The target is a STAS domain-containing protein from Flavobacteriaceae.

Target sequence: MALQVKIQNQMLEVLGELTSENTLILKDHLDNFLNEFDNIILNLENVTVLEESSAITMEQMYLEYIQNRKGIQIIGKQNQHIAGVMKQTKTSYILCNDRV

Starting nanobody binder, numbered sequentially along the chain: QVQLQESGGGLVQTGGSLRLSCKASGRISDITAVAWSRQAPGKQREFVASIEWSYGFPYYSGSVKGRFTVSRDNAKETVYLQMNDLKPEDSAVYYCAANTGFVSLYGDEGYEYWGRGTQVTVSS

Computed backbone of the complex, before any changes:
Amino acid sequence: MALQVKIQNQMLEVLGELTSENTLILKDHLDNFLNEFDNIILNLENVTVLEESSAITMEQMYLEYIQNRKGIQIIGKQNQHIAGVMKQTKTSYILCNDRV
Amino acid sequence: QVQLQESGGGLVQTGGSLRLSCKASGRISDITAVAWSRQAPGKQREFVASIEWSYGFPYYSGSVKGRFTVSRDNAKETVYLQMNDLKPEDSAVYYCAANTGFVSLYGDEGYEYWGRGTQVTVSS
């Protein structure tokens, strides 16, 4: 299933699989938004598959945004499809507990 | 329900320019994005460009990037596709599409509402 998004109310919702190839597309969407605005919520609750390389890339993107003082909140702790991979890659800490 | 109407197609010489319009009506407040796709005879329909509705961020296929510009007129609820440096390979029926749910911004997957299309023909 190709990566699909919905953007409303400063939230980027993601539907589908996050692979090494399309995680760069996700970065492009986030970069576009954060070049114009200071804050975004990235919602991974509808992600169906997360590759290990994608989890690592998302961690790198998160740390880059934090270093550049951009407000990113990533939600997805209730999503069992990504929990195992993020635990294995030690990237779960980037997920926010709060649903917005 | 969203209804879409394309206009602005026609015959143009190689190297020329053309601007397509896509007017949206109905329940347009909930649109996520509008995309342009095209289909030439005997070929699969292919993504051209899209514009995210709320913030106006544009997205392009590699084949048209740098030559085409997608934009939105907030006052008239119209999306435009400005096509410059046209080539015979750009000849196709051009469709605009929209959806109120999840969409691909670099493809035409997830679009539920489609216009009837407008023909663009680029002559040598």

All structures and binding outcomes here are computed predictions, not measurements.

## Candidate 1

We change the binder's D to L at position 30 in CDR1 and F to W at position 102 in CDR3, and predicted binding is much weaker than for the starting design. D30 only grazes the target's Q8, and leucine finds no lasting partner. Tryptophan keeps the contacts of F102 with the target's Q4, V5, K6, E13, V14 and L15 and adds N46, but binder Y106 loses target H29. The larger ring may displace the loop, though either substitution could be responsible. The start remains our working design.

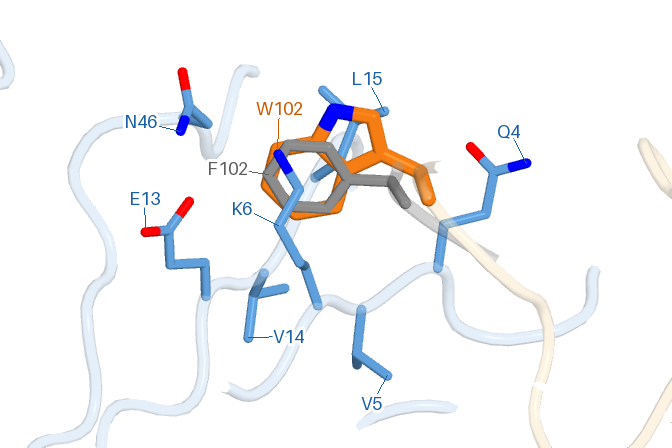
F to W at position 102 beside target Q4, V5, K6, E13 and L15, with the old side chain gray, the new one orange and the target blue. Each close-up shows one of several predicted models, with close polar atoms joined by dashes; the discussion ignores those that don't recur across predictions.

## Candidate 2

With L to I at position 105 in CDR3, modelled binding deteriorates. Isoleucine keeps leucine's contacts with the target's V5 and H29 and adds I25, yet neighbouring binder Y106 loses H29. Branching closer to the backbone may disturb how these two side chains fit together, so leucine stays.

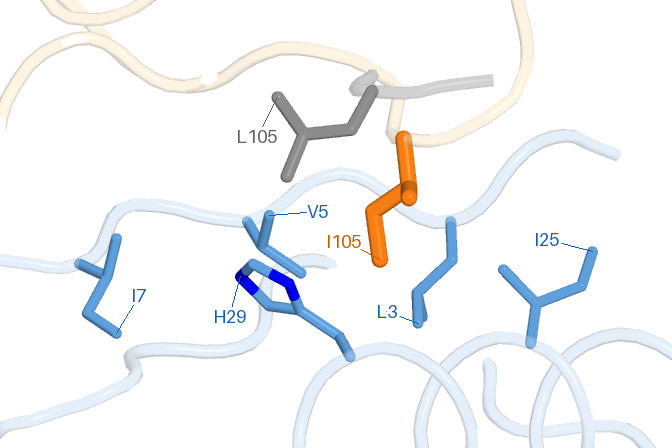
L to I at position 105, with target V5, I25 and H29.

## Candidate 3

For V to N at position 103 and E to Y at position 109, both in CDR3, predicted affinity falls sharply. V103 makes a backbone-to-backbone hydrogen bond with the target's strand at V5, while E109 merely brushes target A2 and Q4. Asparagine favours strand geometry less than valine does, which might matter, but the variant has no reliable placement to inspect. Neither substitution is kept.

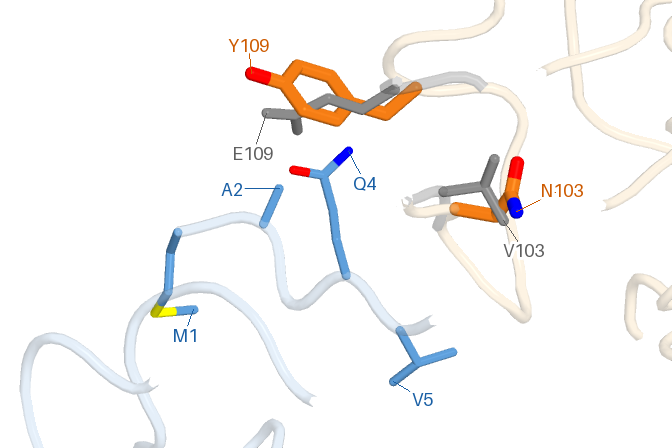
V to N at position 103 and E to Y at position 109, with target A2, Q4 and V5.

## Candidate 4

If we introduce T to N at position 100 in CDR3, we see tighter predicted binding. Both side chains only skim the target's K6, while binder T32 now settles against that lysine. The local contacts explain little, and the effect may come through loop shape. This becomes the working design.

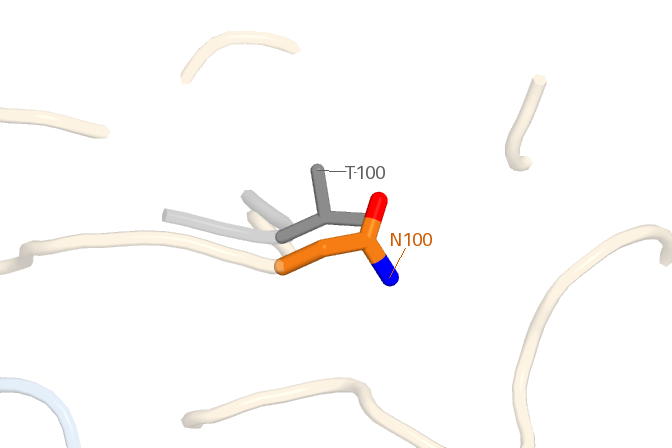
T to N at position 100, with no target residue close enough to draw.

## Candidate 5

With I to L at position 31 in CDR1 and S to E at position 54 in CDR2, the binder is expected to engage the target more readily. Position 31 makes no sustained contact either way. S54 makes none either, but the longer glutamate hydrogen-bonds to the backbone of target N9. That bond is a plausible source of the gain, although it is not tested alone. Both substitutions carry forward.

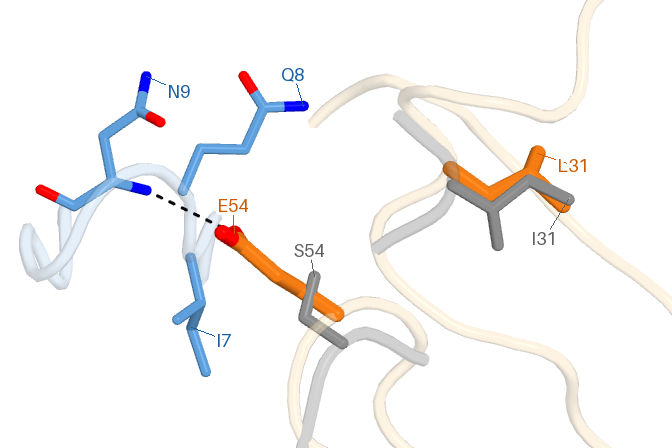
S to E at position 54 and I to L at position 31, with target I7, Q8 and N9.

## Candidate 6

Set against the working design, a variant with E to H at position 54 and F to Y at position 102 is predicted to bind more weakly. Histidine gives up the bond to target N9 and only grazes I7, while binder Y55 loses target I7 and its bond to the Q10 backbone. Y102 keeps the ring contacts and adds hydrogen bonds to target E13 and N46. The CDR2 losses may outweigh these, or the hydroxyl may bring no net benefit. We keep neither.

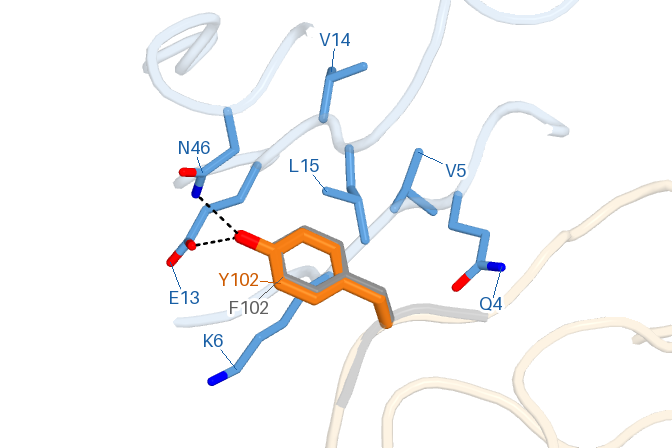
F to Y at position 102, with target Q4, V5, K6, E13, L15 and N46.

## Candidate 7

With E to P at position 52 in CDR2, modelled binding improves. Glutamate rests against the target's I7, whereas proline has no lasting contact. Binder T32 now meets I7, and binder E54 gains contact with target N9 and a bond to the Q10 backbone. Binder Y55 gives up its own Q10 bond, and binder F57 leaves target F33 and E36. Proline may hold the loop in a more suitable shape, and removing a charge beside hydrophobic I7 may also help. This is the new working design.

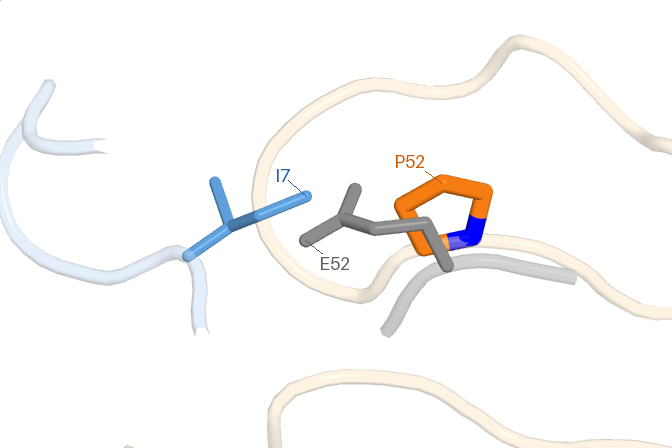
E to P at position 52, with target I7.

## Candidate 8

For L to H at position 105 and Y to H at position 106, predicted affinity drops steeply. In the working design, L105 touches the target's V5 and H29, and Y106 lies against I25 and H29 while hydrogen-bonding to D28. The variant cannot be placed with confidence. Polar histidines are probably poor replacements on this partly hydrophobic surface, and both are dropped.

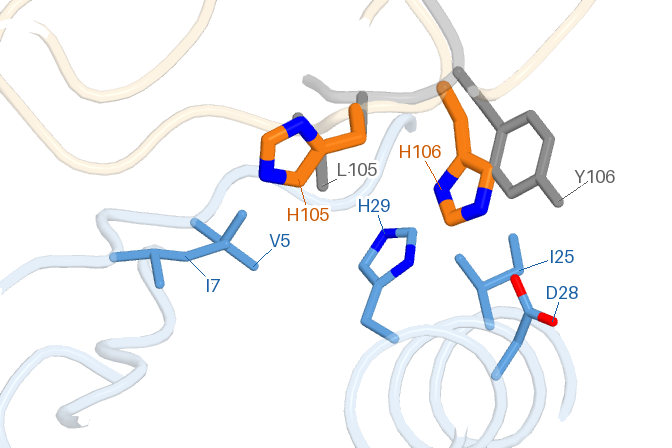
L to H at position 105 and Y to H at position 106, laid onto the earlier pose with target V5, I25, D28 and H29.

## Candidate 9

Introducing Y to S at position 59 in CDR2 gives looser predicted binding. Tyrosine lies against the target's helix at H29 and hydrogen-bonds to H29 and N32, whereas serine retains only a bond to H29. The loop rearranges: binder Y55 bonds to H29 and binder F57 reaches target D28, but binder E54 loses its snug fit against target Q8 and N9. Serine seems too short to do tyrosine's job, so Y59 stays.

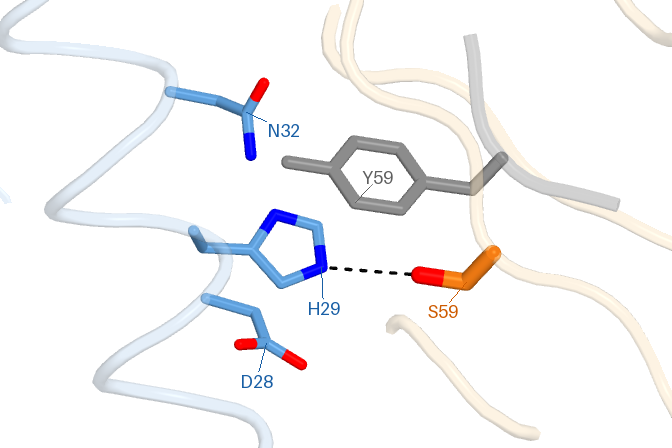
Y to S at position 59, with target D28, H29 and N32.

## Candidate 10

With F to I at position 57 and Y to F at position 59, the binder is expected to hold the target far less well. I57 touches target H29 and F33 as well as the N32 that phenylalanine meets. F59 still lies against H29 but, lacking a hydroxyl, loses the bonds to H29 and N32. Binder G56 also loses its backbone bond to target E36. The missing hydrogen bonds are likely contributors, though the substitutions cannot be separated. Neither is adopted.

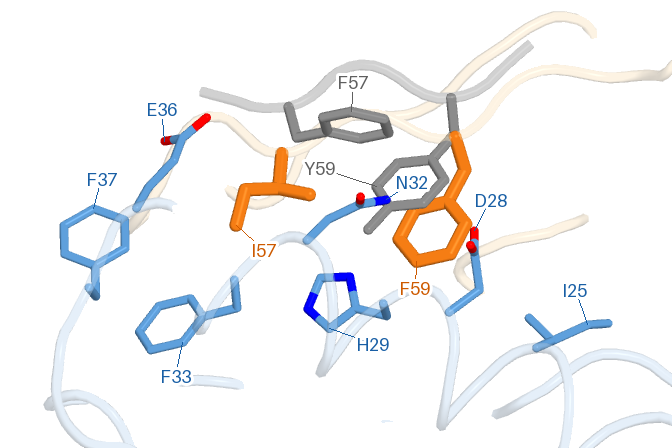
F to I at position 57 and Y to F at position 59, with target H29, N32, F33 and E36.

## Candidate 11

The variant with L to N at position 31 and Y to N at position 106 is computed to bind more weakly than the working design. Position 31 loses only a glancing contact with target I7. N106 keeps target I25 but loses H29 and the D28 bond, presumably for lack of tyrosine's reach. The backbone bonds from binder D30 and N100 to target Q8 also disappear. We leave both substitutions behind.

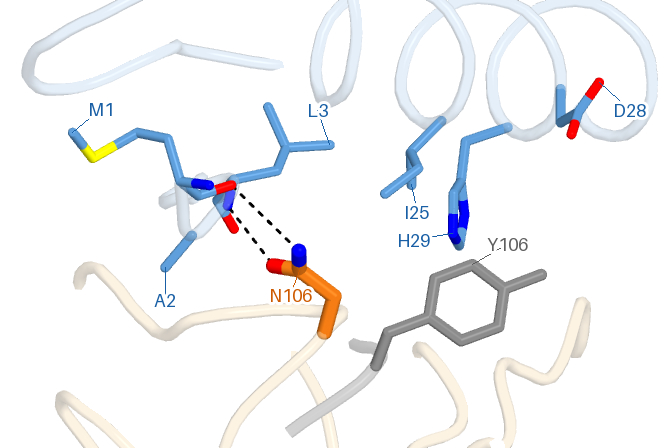
Y to N at position 106, with target I25, D28 and H29.

## Candidate 12

With Y to F at position 59 and F to G at position 102, modelled binding deteriorates severely. No dependable complex emerges, so we can only reason from what is removed: the hydroxyl that bonds to target H29 and N32, and the ring that covers the target's strands. Weakening two separate anchors is probably too much, and the working design stands.

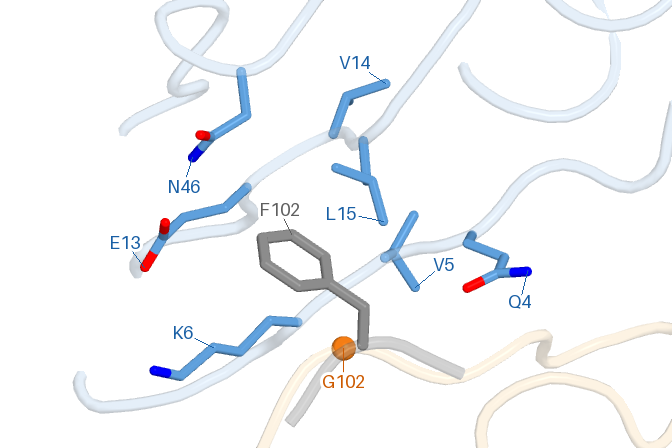
F to G at position 102, laid onto the earlier pose with target Q4, V5, K6, E13 and L15.

## Candidate 13

For Y to S at position 59 and S to N at position 104 in CDR3, predicted affinity is diminished. S59 now only brushes target H29, with tyrosine's hydrogen bonds gone. Position 104 skims the target's N-terminus with either residue, and binder Y106 loses its bond to target D28. Serine at 59 is unfavourable alone, and N104 evidently does not rescue it. Neither is kept.

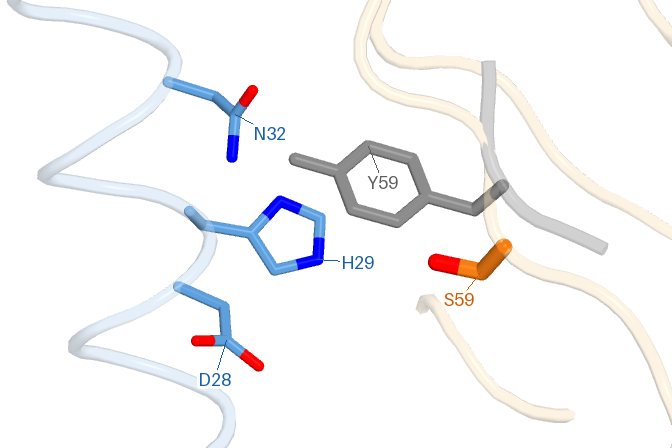
Y to S at position 59, with target D28, H29 and N32.

## Candidate 14

If we introduce Y to F at position 55 in CDR2, predicted binding becomes much looser. The ring keeps target I7 and F33 but trades N32 for E36 and F37. Binder E54 loses target Q8 and its bond to the N9 backbone, and binder D30 loses its Q8 bond. Y55 shows no hydrogen bond of its own in the working design, so its hydroxyl may instead help position the ring and the surrounding loop. Tyrosine stays.

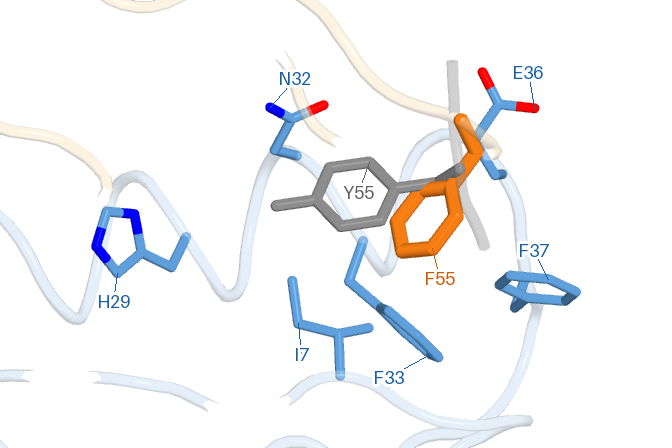
Y to F at position 55, with target I7, N32, F33, E36 and F37.

## Candidate 15

With G to Y at position 101 and V to F at position 103, both in CDR3, the binder is expected to engage much less readily. G101 lightly touches target V5 and K6, while tyrosine finds no stable partner. F103 preserves the backbone bond to V5 and adds side-chain contact there. However, binder D30 loses its bond to target Q8, binder E54 also leaves Q8, and binder T32 leaves target I7. The added bulk may push these loops out of place, and we keep neither substitution.

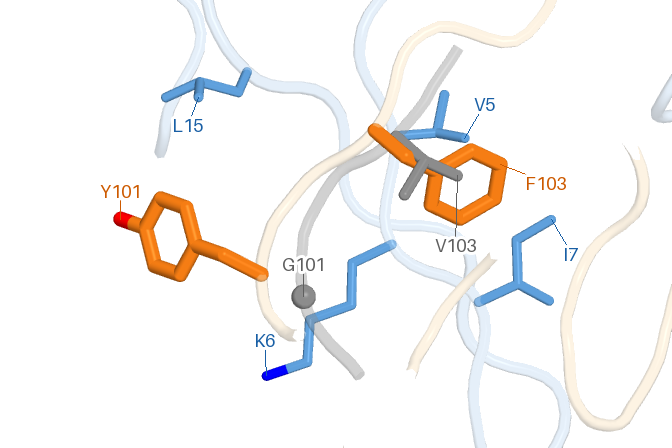
V to F at position 103 and G to Y at position 101, with target V5, K6, I7 and L15.

## Candidate 16

The variant with F to Y at position 57 is predicted to bind about as well as the working design. Either ring rests against the target's N32, and the hydroxyl gains no partner on the target. With no advantage, we retain F57.

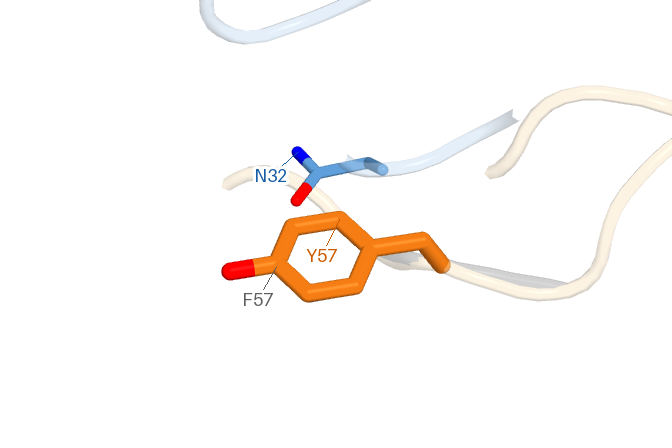
F to Y at position 57, with target N32.

## Candidate 17

With S to R at position 104, modelled binding falls off sharply. Serine sits lightly against target A2, L3 and Q4, and the arginine variant has no trustworthy placement. A long, charged side chain may not fit here, though the contacts cannot confirm that. Serine stays.

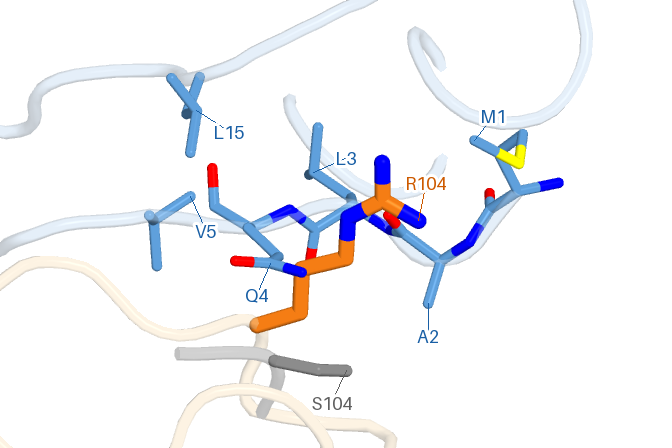
S to R at position 104, laid onto the earlier pose with target A2, L3, Q4 and V5.

## The final design

The best design is candidate 7, which carries L31, P52, E54 and N100. It is predicted to bind far better than the start, with a confidently modelled interface.

Final sequence: QVQLQESGGGLVQTGGSLRLSCKASGRISDLTAVAWSRQAPGKQREFVASIPWEYGFPYYSGSVKGRFTVSRDNAKETVYLQMNDLKPEDSAVYYCAANNGFVSLYGDEGYEYWGRGTQVTVSS

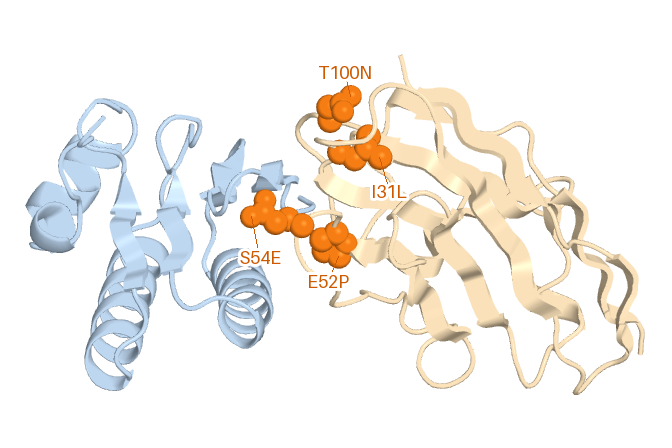
The final complex, with the target pale blue, the binder pale orange and side chains that differ from the start as orange spheres.

## What this target wants

The predictions favour a binder that grips both the target's N-terminal strand and the helix running from I25 to E36. In CDR3, that means F102 spread over the strands, V103 bonding backbone to backbone with target V5, L105 against target V5 and H29, and Y106 reaching target I25, D28 and H29.

In CDR2, they favour tyrosine at 55, against target I7, N32 and F33, and at 59, bonding to target H29 and N32. Position 57 accepts phenylalanine or tyrosine. Glutamate at 54 reaches the backbone of target N9 and Q10, while P52 and N100 seem to help through loop shape. The backbones of binder D30 and N100 bond to target Q8, and that of G56 to target E36.

The predictions argue against removing the hydroxyl at 55, shortening Y59, or placing isoleucine at 105 or arginine at 104. Extra bulk at 101 to 103 and smaller polar residues at 105 and 106 also look unfavourable, although that evidence comes from paired substitutions. A new contact at the substituted position is no guarantee of better predicted binding, especially when its neighbours lose theirs.